Substitutions in an antibody Fv against barstar

The target is barstar, the barnase inhibitor: MGIELELHSGRPRKGPSRTTLLRGSYAHGDALARALSALDRHGPGKLGWVDPYGDTMFNEQEAEVARQEVAVLVRNCSDEGQRAALLDLGVLLEACAATPGSYLWFMGD

The starting Fv, with its heavy and light chains each numbered sequentially: VH: QITLKESGPTLVKPTQTLTLTCTVSGFSVAKRQVNWIRQPPGKALEWLGVINWRGMYMYNAAFMSRLTITKDNSKNQVVLTMNNMDPVDTATYYCARLSSSGSSNYLDYWGQGTLVTVSS VL: DIQMTQSPSSLSASVGDRVTITCKASQDIDDDLAWYQQKPGKAPKLLIYDADDRYTGVPDRFSGSGYGTDFTFTISSLQPEDIATYFCQQSEELPFTFGQGTKLEIK

The two are predicted to dock like this:
């Protein structure tokens, strides 16, 4: 029921790979899932494609678009747990956008 | 038991609108992605589009001007609408589930397909 | 769009033969390649995903290999029930694209 995050230095082959992992975030998974579940089909375009029931990967260009979307969501978020999860996501998206060849994994249930 | 089943008209006249319904059992369309794919007689399969768990969609650019995919979570159904049908659109139409694991995406369950013939 | 070129377009083989089919992508697709079996009048059936992973319940005689642009599908010992058309599909980017297929017949 959560969405966990991992930043990877390259595209992993066949599921999660420890050889590419740069940074993991596992403390916000439930709050992040709740924050993203509130999006409707008219909400942010990139974040709407994060699969809460499977895996999603963003490259550095997708991460930059998503980072801008998260910034808007943070400004409009009143729930402290969800806001903290969105801020954590924003940090990882920024790191991904700044790192050529990297991917941010969203690991859903 | 996962099943998908396409239903709708099997004969359509040129310029008419095709509407096909994919009825799903064994998983929820509110939690998975469903694709529409077609196969013209004797030709390769063509991907038409996908609708995701929250109702967002992507369409093949070659069809996007006349293609609409919608869903009804309460009926567990996904609907394809294709305007301005032409004889070249004669094909078997399939709906299929897209599954993801790691970086992998694959079409693991398909409906039996329904042949749609477009002729005068 | 990524073009998938498959060869041969048809082939005929005897029960017990080793059968090899190739698929070439117009650009690097890593291992995002699936193989399907389609019998006449039936839906495609997933056999191989990620170039070399057998889907659940698929017999060991079916295998795949490759990375990048060049991919191979193999039936190690052809069985009578393997009469079908086989085709590849890339899943690297949308739109998903498919090979034109290889029609396999038993002599």

All structures and binding effects described here are predicted by computation, and none has been measured.

Q: Heavy N52 hydrogen-bonds to the backbone of target G48 and rests against target W49. What does N52→M do?

A: The predicted effect is strongly negative. The complex cannot be modelled reliably, but methionine's inability to make asparagine's hydrogen bond is a plausible cause. The starting design remains the parent, the best design so far, on which each substitution is made.

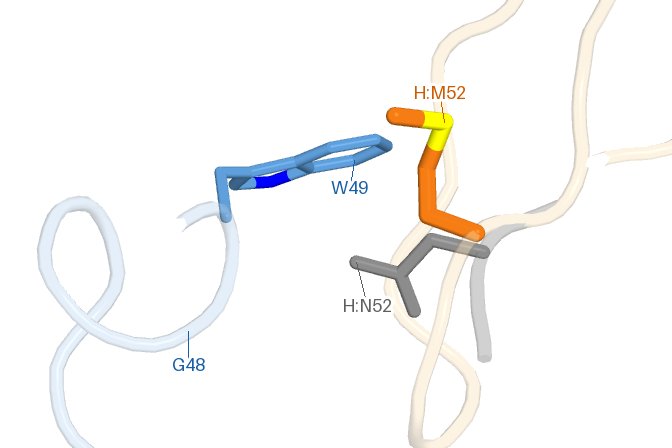
Heavy N52→M is overlaid on the parent's pose, with the old side chain gray, the new one orange, and target G48 and W49 blue. In every panel, a dashed line is a polar contact in that particular model; the text goes by what most predictions agree on, which may be fewer bonds.

Q: Heavy S101, in CDR-H3, only grazes target D55. How does S101→H fare?

A: It is predicted to be harmless but no help, and the parent stays. Histidine also just brushes D55, so its ring apparently adds nothing useful.

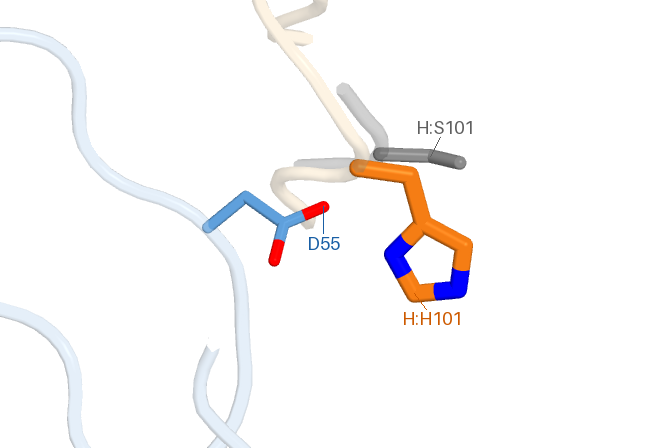
Heavy S101→H is shown with target D55.

Q: Heavy K31, in CDR-H1, lies against target Y53. What if K31→E reverses its charge?

A: This design is expected to be a weaker binder and is set aside. Its pose is too uncertain to assign contacts. Lysine's long, positively charged side chain may suit the tyrosine ring better than a carboxylate does.

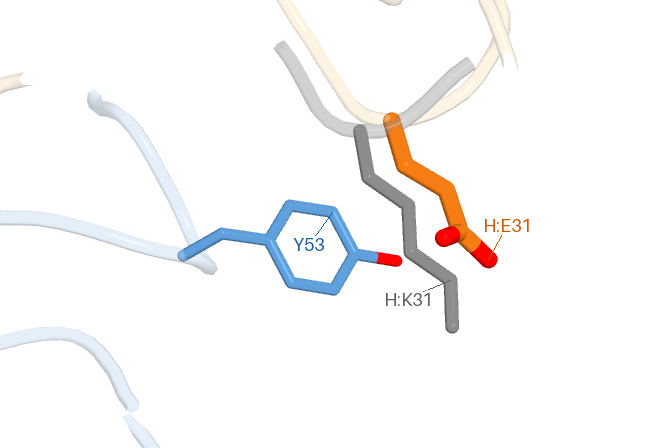
Heavy K31→E is shown with target Y53.

Q: Heavy S100, in CDR-H3, makes marginal contact with target D55. What follows from S100→N?

A: The modelled interface improves, and this design becomes the parent. Asparagine hydrogen-bonds to the backbone of target Y53 and sits against G54, while its own backbone bonds to that of D55. Elsewhere, heavy W53 reaches target Y53, heavy S103 meets target W105, and light D31 forms a salt bridge with target R13. The longer amide side chain probably helps seat the loop along the target's backbone.

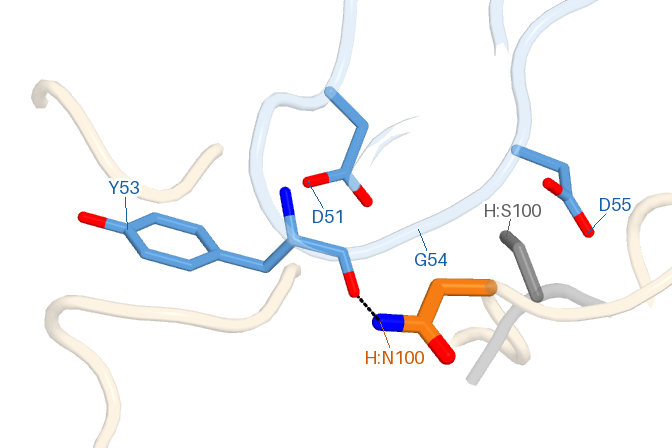
Heavy S100→N is shown with target D51, Y53, G54 and D55.

Q: Heavy M58, in CDR-H2, leans on target W49. What is the effect of M58→K?

A: The substitution is predicted to be helpful and joins heavy N100 in the parent. Lysine keeps the W49 contact and adds no other, so the contacts do not explain the gain. One possibility is that its hydrocarbon stem covers the ring while its charged tip favors the nearby solvent.

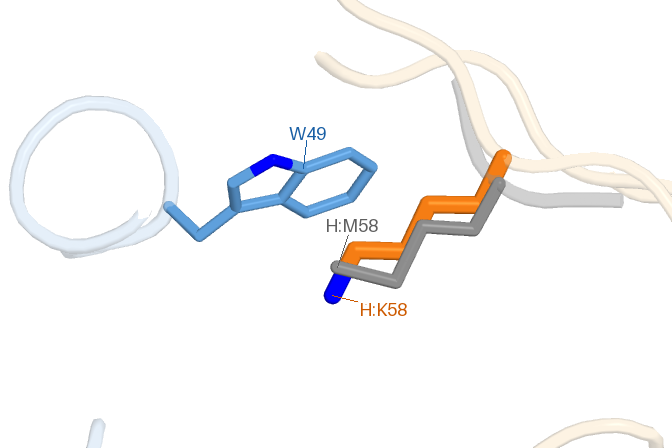
Heavy M58→K is shown with target W49.

Q: Heavy S103, in CDR-H3, touches target M57 and uses its backbone to hydrogen-bond to target R11. What happens with S103→E?

A: The modelled interface deteriorates, so serine stays. Glutamate keeps the backbone bond, gains a salt bridge to R11 and contacts target W105 in place of M57. Acidic light-chain residues already attend to R11, so another carboxylate may not repay the cost of shedding its water. Heavy K58 also comes close to the like-charged target K46.

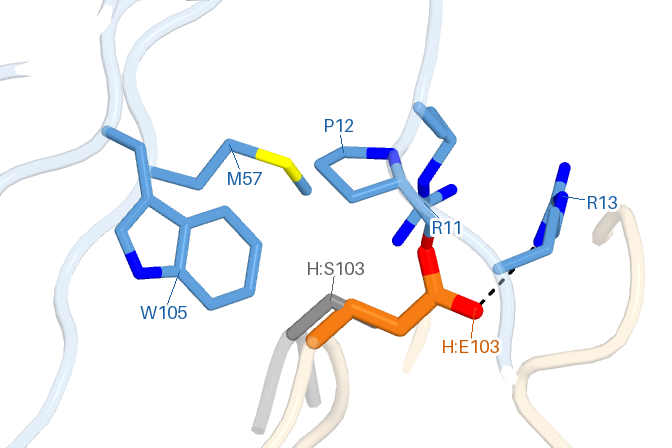
Heavy S103→E is shown with target R11, P12, R13, M57 and W105.

Q: In the current parent, light D31 of CDR-L1 only skims target R11 and R13. What does D31→E change?

A: The predicted effect is neutral, and the parent is kept. Glutamate makes similarly faint contact with target P12 and R13. Heavy K58 again nears target K46, which suggests that this approach alone costs little.

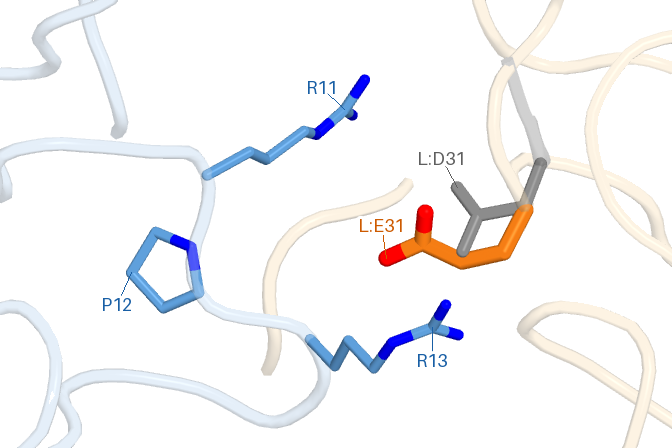
Light D31→E is shown with target R11, P12 and R13.

Q: Heavy K31 still rests on target Y53. How does K31→I fare?

A: It is predicted to be very harmful, and lysine is retained. Isoleucine still touches Y53, but heavy G102 loses its backbone hydrogen bond to target D55, and heavy S103 leaves target M57. The branched side chain may shift how the Fv sits. Like glutamate, it also removes a positive charge that may matter here.

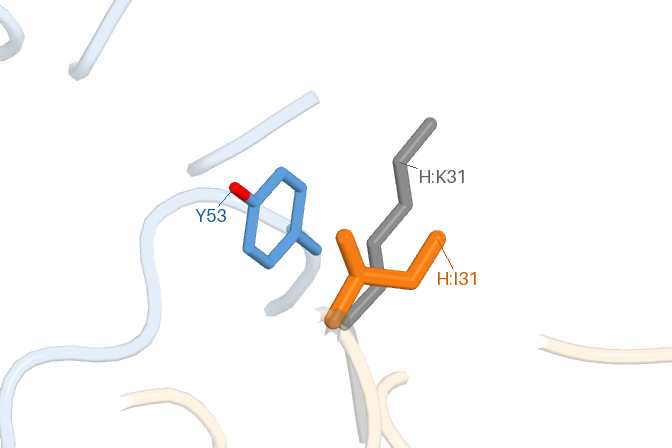
Heavy K31→I is shown with target Y53.

Q: Heavy S103 contacts target M57 and, through its backbone, target R11. What if S103→A removes its hydroxyl?

A: The design is expected to bind about as well as the parent and does not replace it. Alanine keeps both contacts and touches target W105, while light D30 loses its salt bridge to R11 and heavy K58 approaches target K46. The hydroxyl seems dispensable as long as the residue stays small.

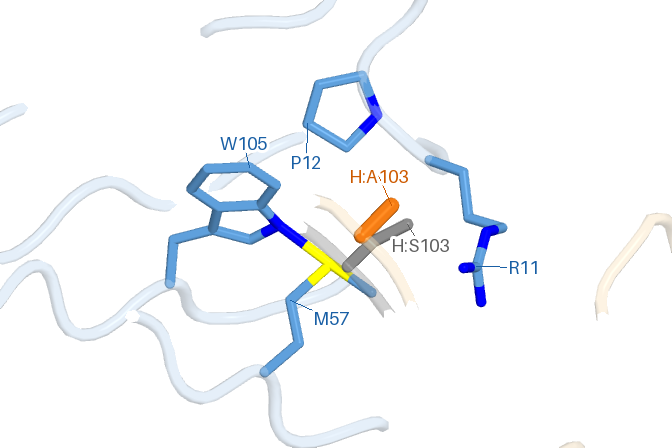
Heavy S103→A is shown with target R11, P12, M57 and W105.

Q: Heavy N52, in CDR-H2, engages the target's G48 backbone and W49. What comes of N52→G?

A: A much weaker binder is expected, and the parent stands. No dependable pose emerges. Since both methionine and glycine fare badly, the position probably needs asparagine's particular shape and hydrogen bonding.

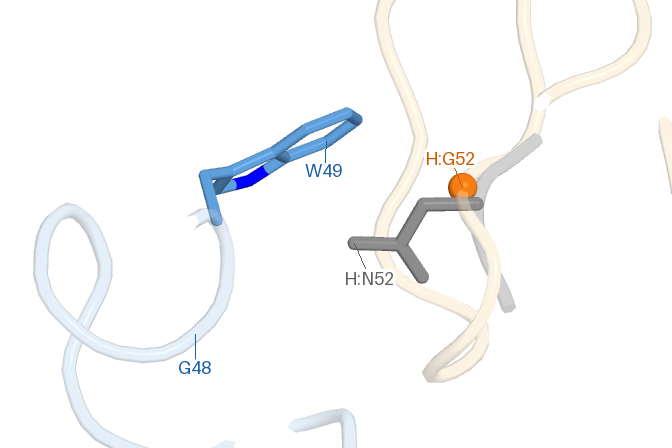
Heavy N52→G is overlaid on the parent's pose, with target G48 and W49.

Q: Heavy K58 lies against target W49. What does an aromatic ring do there, with K58→Y?

A: The modelled interface deteriorates sharply, so lysine remains. Tyrosine also contacts W49, leaving the result unexplained by contacts. Methionine and lysine are both slender and flexible, and the site may accommodate a rigid ring poorly.

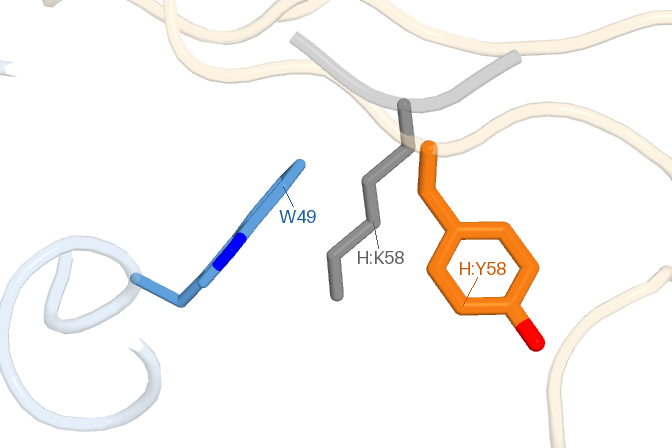
Heavy K58→Y is shown with target W49.

Q: Heavy S101 grazes target D55, light D31 skims target R11 and R13, and light D53, in CDR-L2, lies against target K14 in a salt bridge. What happens when heavy S101→R, light D31→E and light D53→S are combined?

A: The predicted effect is positive, and all three pass into the parent. Heavy R101 forms a salt bridge with target D55, hydrogen-bonds to the backbones of target Y53 and G108, and rests on G54. Light E31 just brushes target R13, and light S53 holds target K14 by a hydrogen bond instead of a salt bridge. The arginine's reach and charge offer a plausible explanation, given that histidine added nothing there and light D31→E was neutral alone. However, neither heavy S101→R nor light D53→S is tested separately, so the gain belongs to the combination.

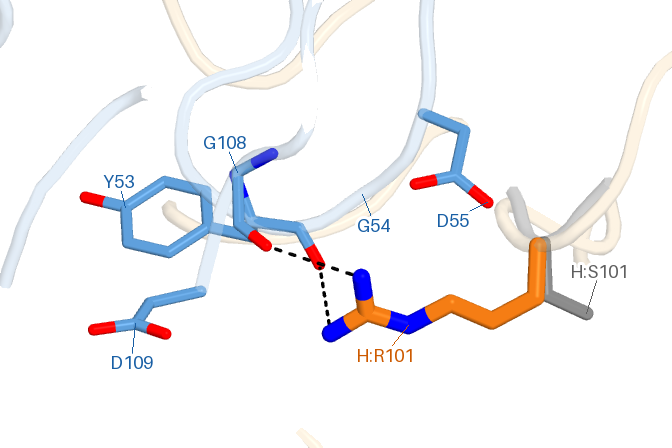
Heavy S101→R is shown with target Y53, G54, D55, G108 and D109.

Q: Heavy Y106, in CDR-H3, has no consistent contact with the target. What does Y106→R do?

A: The substitution is predicted to be severely harmful and is dropped. Arginine makes no lasting target contact either. Heavy N100 gains a hydrogen bond to target D51 but loses its hold on Y53 and G54, and heavy R101 loses its salt bridge to target D55. The tyrosine probably supports the loop's binding shape.

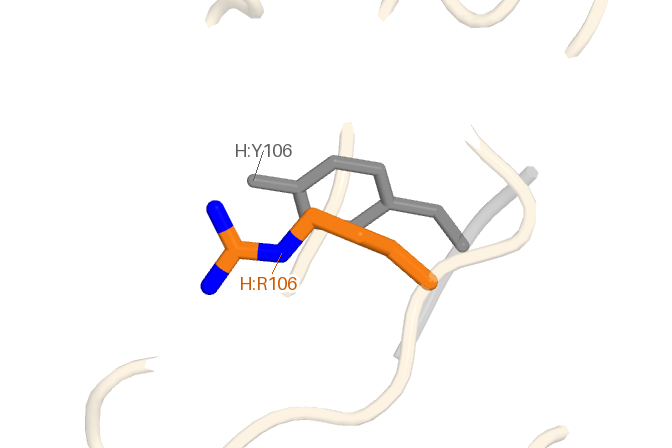
Heavy Y106→R is shown, with no target residue near enough to draw.

Q: Heavy S99, in the same loop, also lacks a regular partner on the target. How does S99→I fare?

A: This design is expected to be a weaker binder, leaving the parent in place. Isoleucine finds no partner either. Heavy N100 swaps its hydrogen bond from target Y53 to D51, heavy W53 loses target Y53, and heavy M56 loses target G45. The added bulk may displace the surrounding loops.

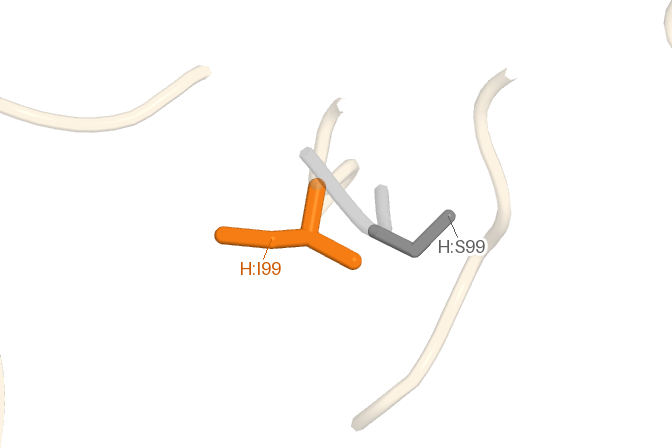
Heavy S99→I is shown, with no target residue close enough to appear.

Q: Heavy V50, in CDR-H2, lightly touches target W49. What results from V50→P?

A: The predicted effect is strongly negative, and valine stays. Proline makes fuller contact with W49, but heavy R54 loses its hydrogen bond to the backbone of target L39, and heavy M56 parts from target G45. Proline restricts the backbone and lacks an amide hydrogen, so it likely distorts CDR-H2.

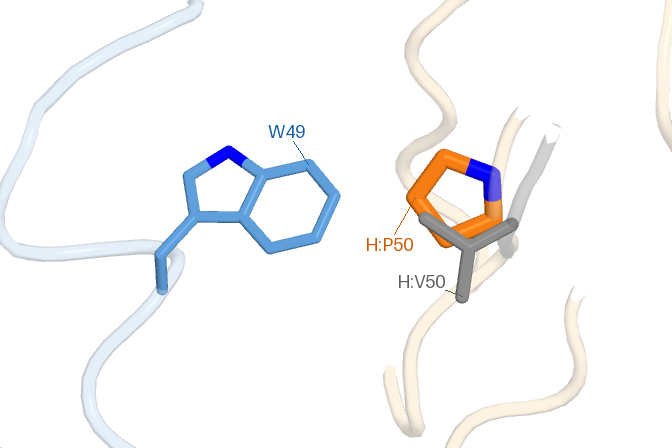
Heavy V50→P is shown with target W49.

The best design overall carries heavy M58→K, S100→N and S101→R with light D31→E and D53→S. Its interface is modelled with confidence, and it is expected to be a much stronger binder than the starting Fv.

Its sequence is: VH: QITLKESGPTLVKPTQTLTLTCTVSGFSVAKRQVNWIRQPPGKALEWLGVINWRGMYKYNAAFMSRLTITKDNSKNQVVLTMNNMDPVDTATYYCARLSNRGSSNYLDYWGQGTLVTVSS VL: DIQMTQSPSSLSASVGDRVTITCKASQDIDEDLAWYQQKPGKAPKLLIYDADSRYTGVPDRFSGSGYGTDFTFTISSLQPEDIATYFCQQSEELPFTFGQGTKLEIK

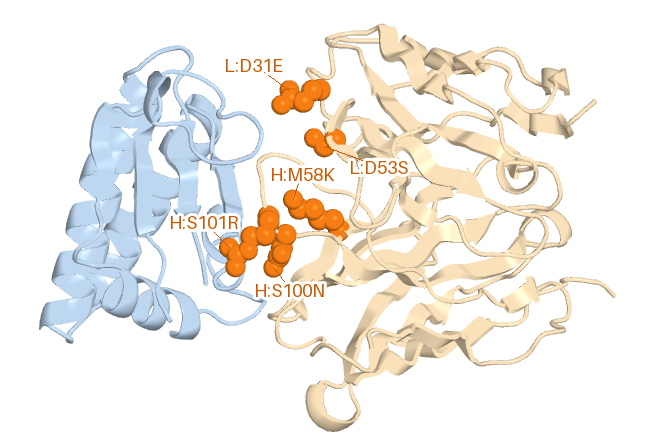
The final complex is shown with the target pale blue, the binder pale orange, and side chains that differ from the start as orange spheres.

Against this target, the predictions favor a heavy chain that follows target residues G48 to D55, covering the aromatic rings and hydrogen-bonding to the backbone. In CDR-H2, that means the amide of heavy N52, the broad contacts of heavy W53 and M56, and heavy R54 reaching the backbone of target L36, L39 and G48. Of the residues tried, lysine is preferred at heavy 31 and 58, beside target Y53 and W49 respectively. In CDR-H3, the models favor asparagine at heavy 100 and a small residue at heavy 103, while arginine at heavy 101 pairs with target D55 as part of a favorable combination.

On the light chain, the favored design meets the target's basic loop with acidic and polar groups: light D30, D32 and E92 at target R11, light Y67 at target R13, and light D52 and S53 at target K14.

The predictions argue against replacing heavy N52 or K31, and against tyrosine at heavy 58 or glutamate at heavy 103. They also favor keeping heavy V50, S99 and Y106, which make little or no target contact but appear to position the residues that carry the interface.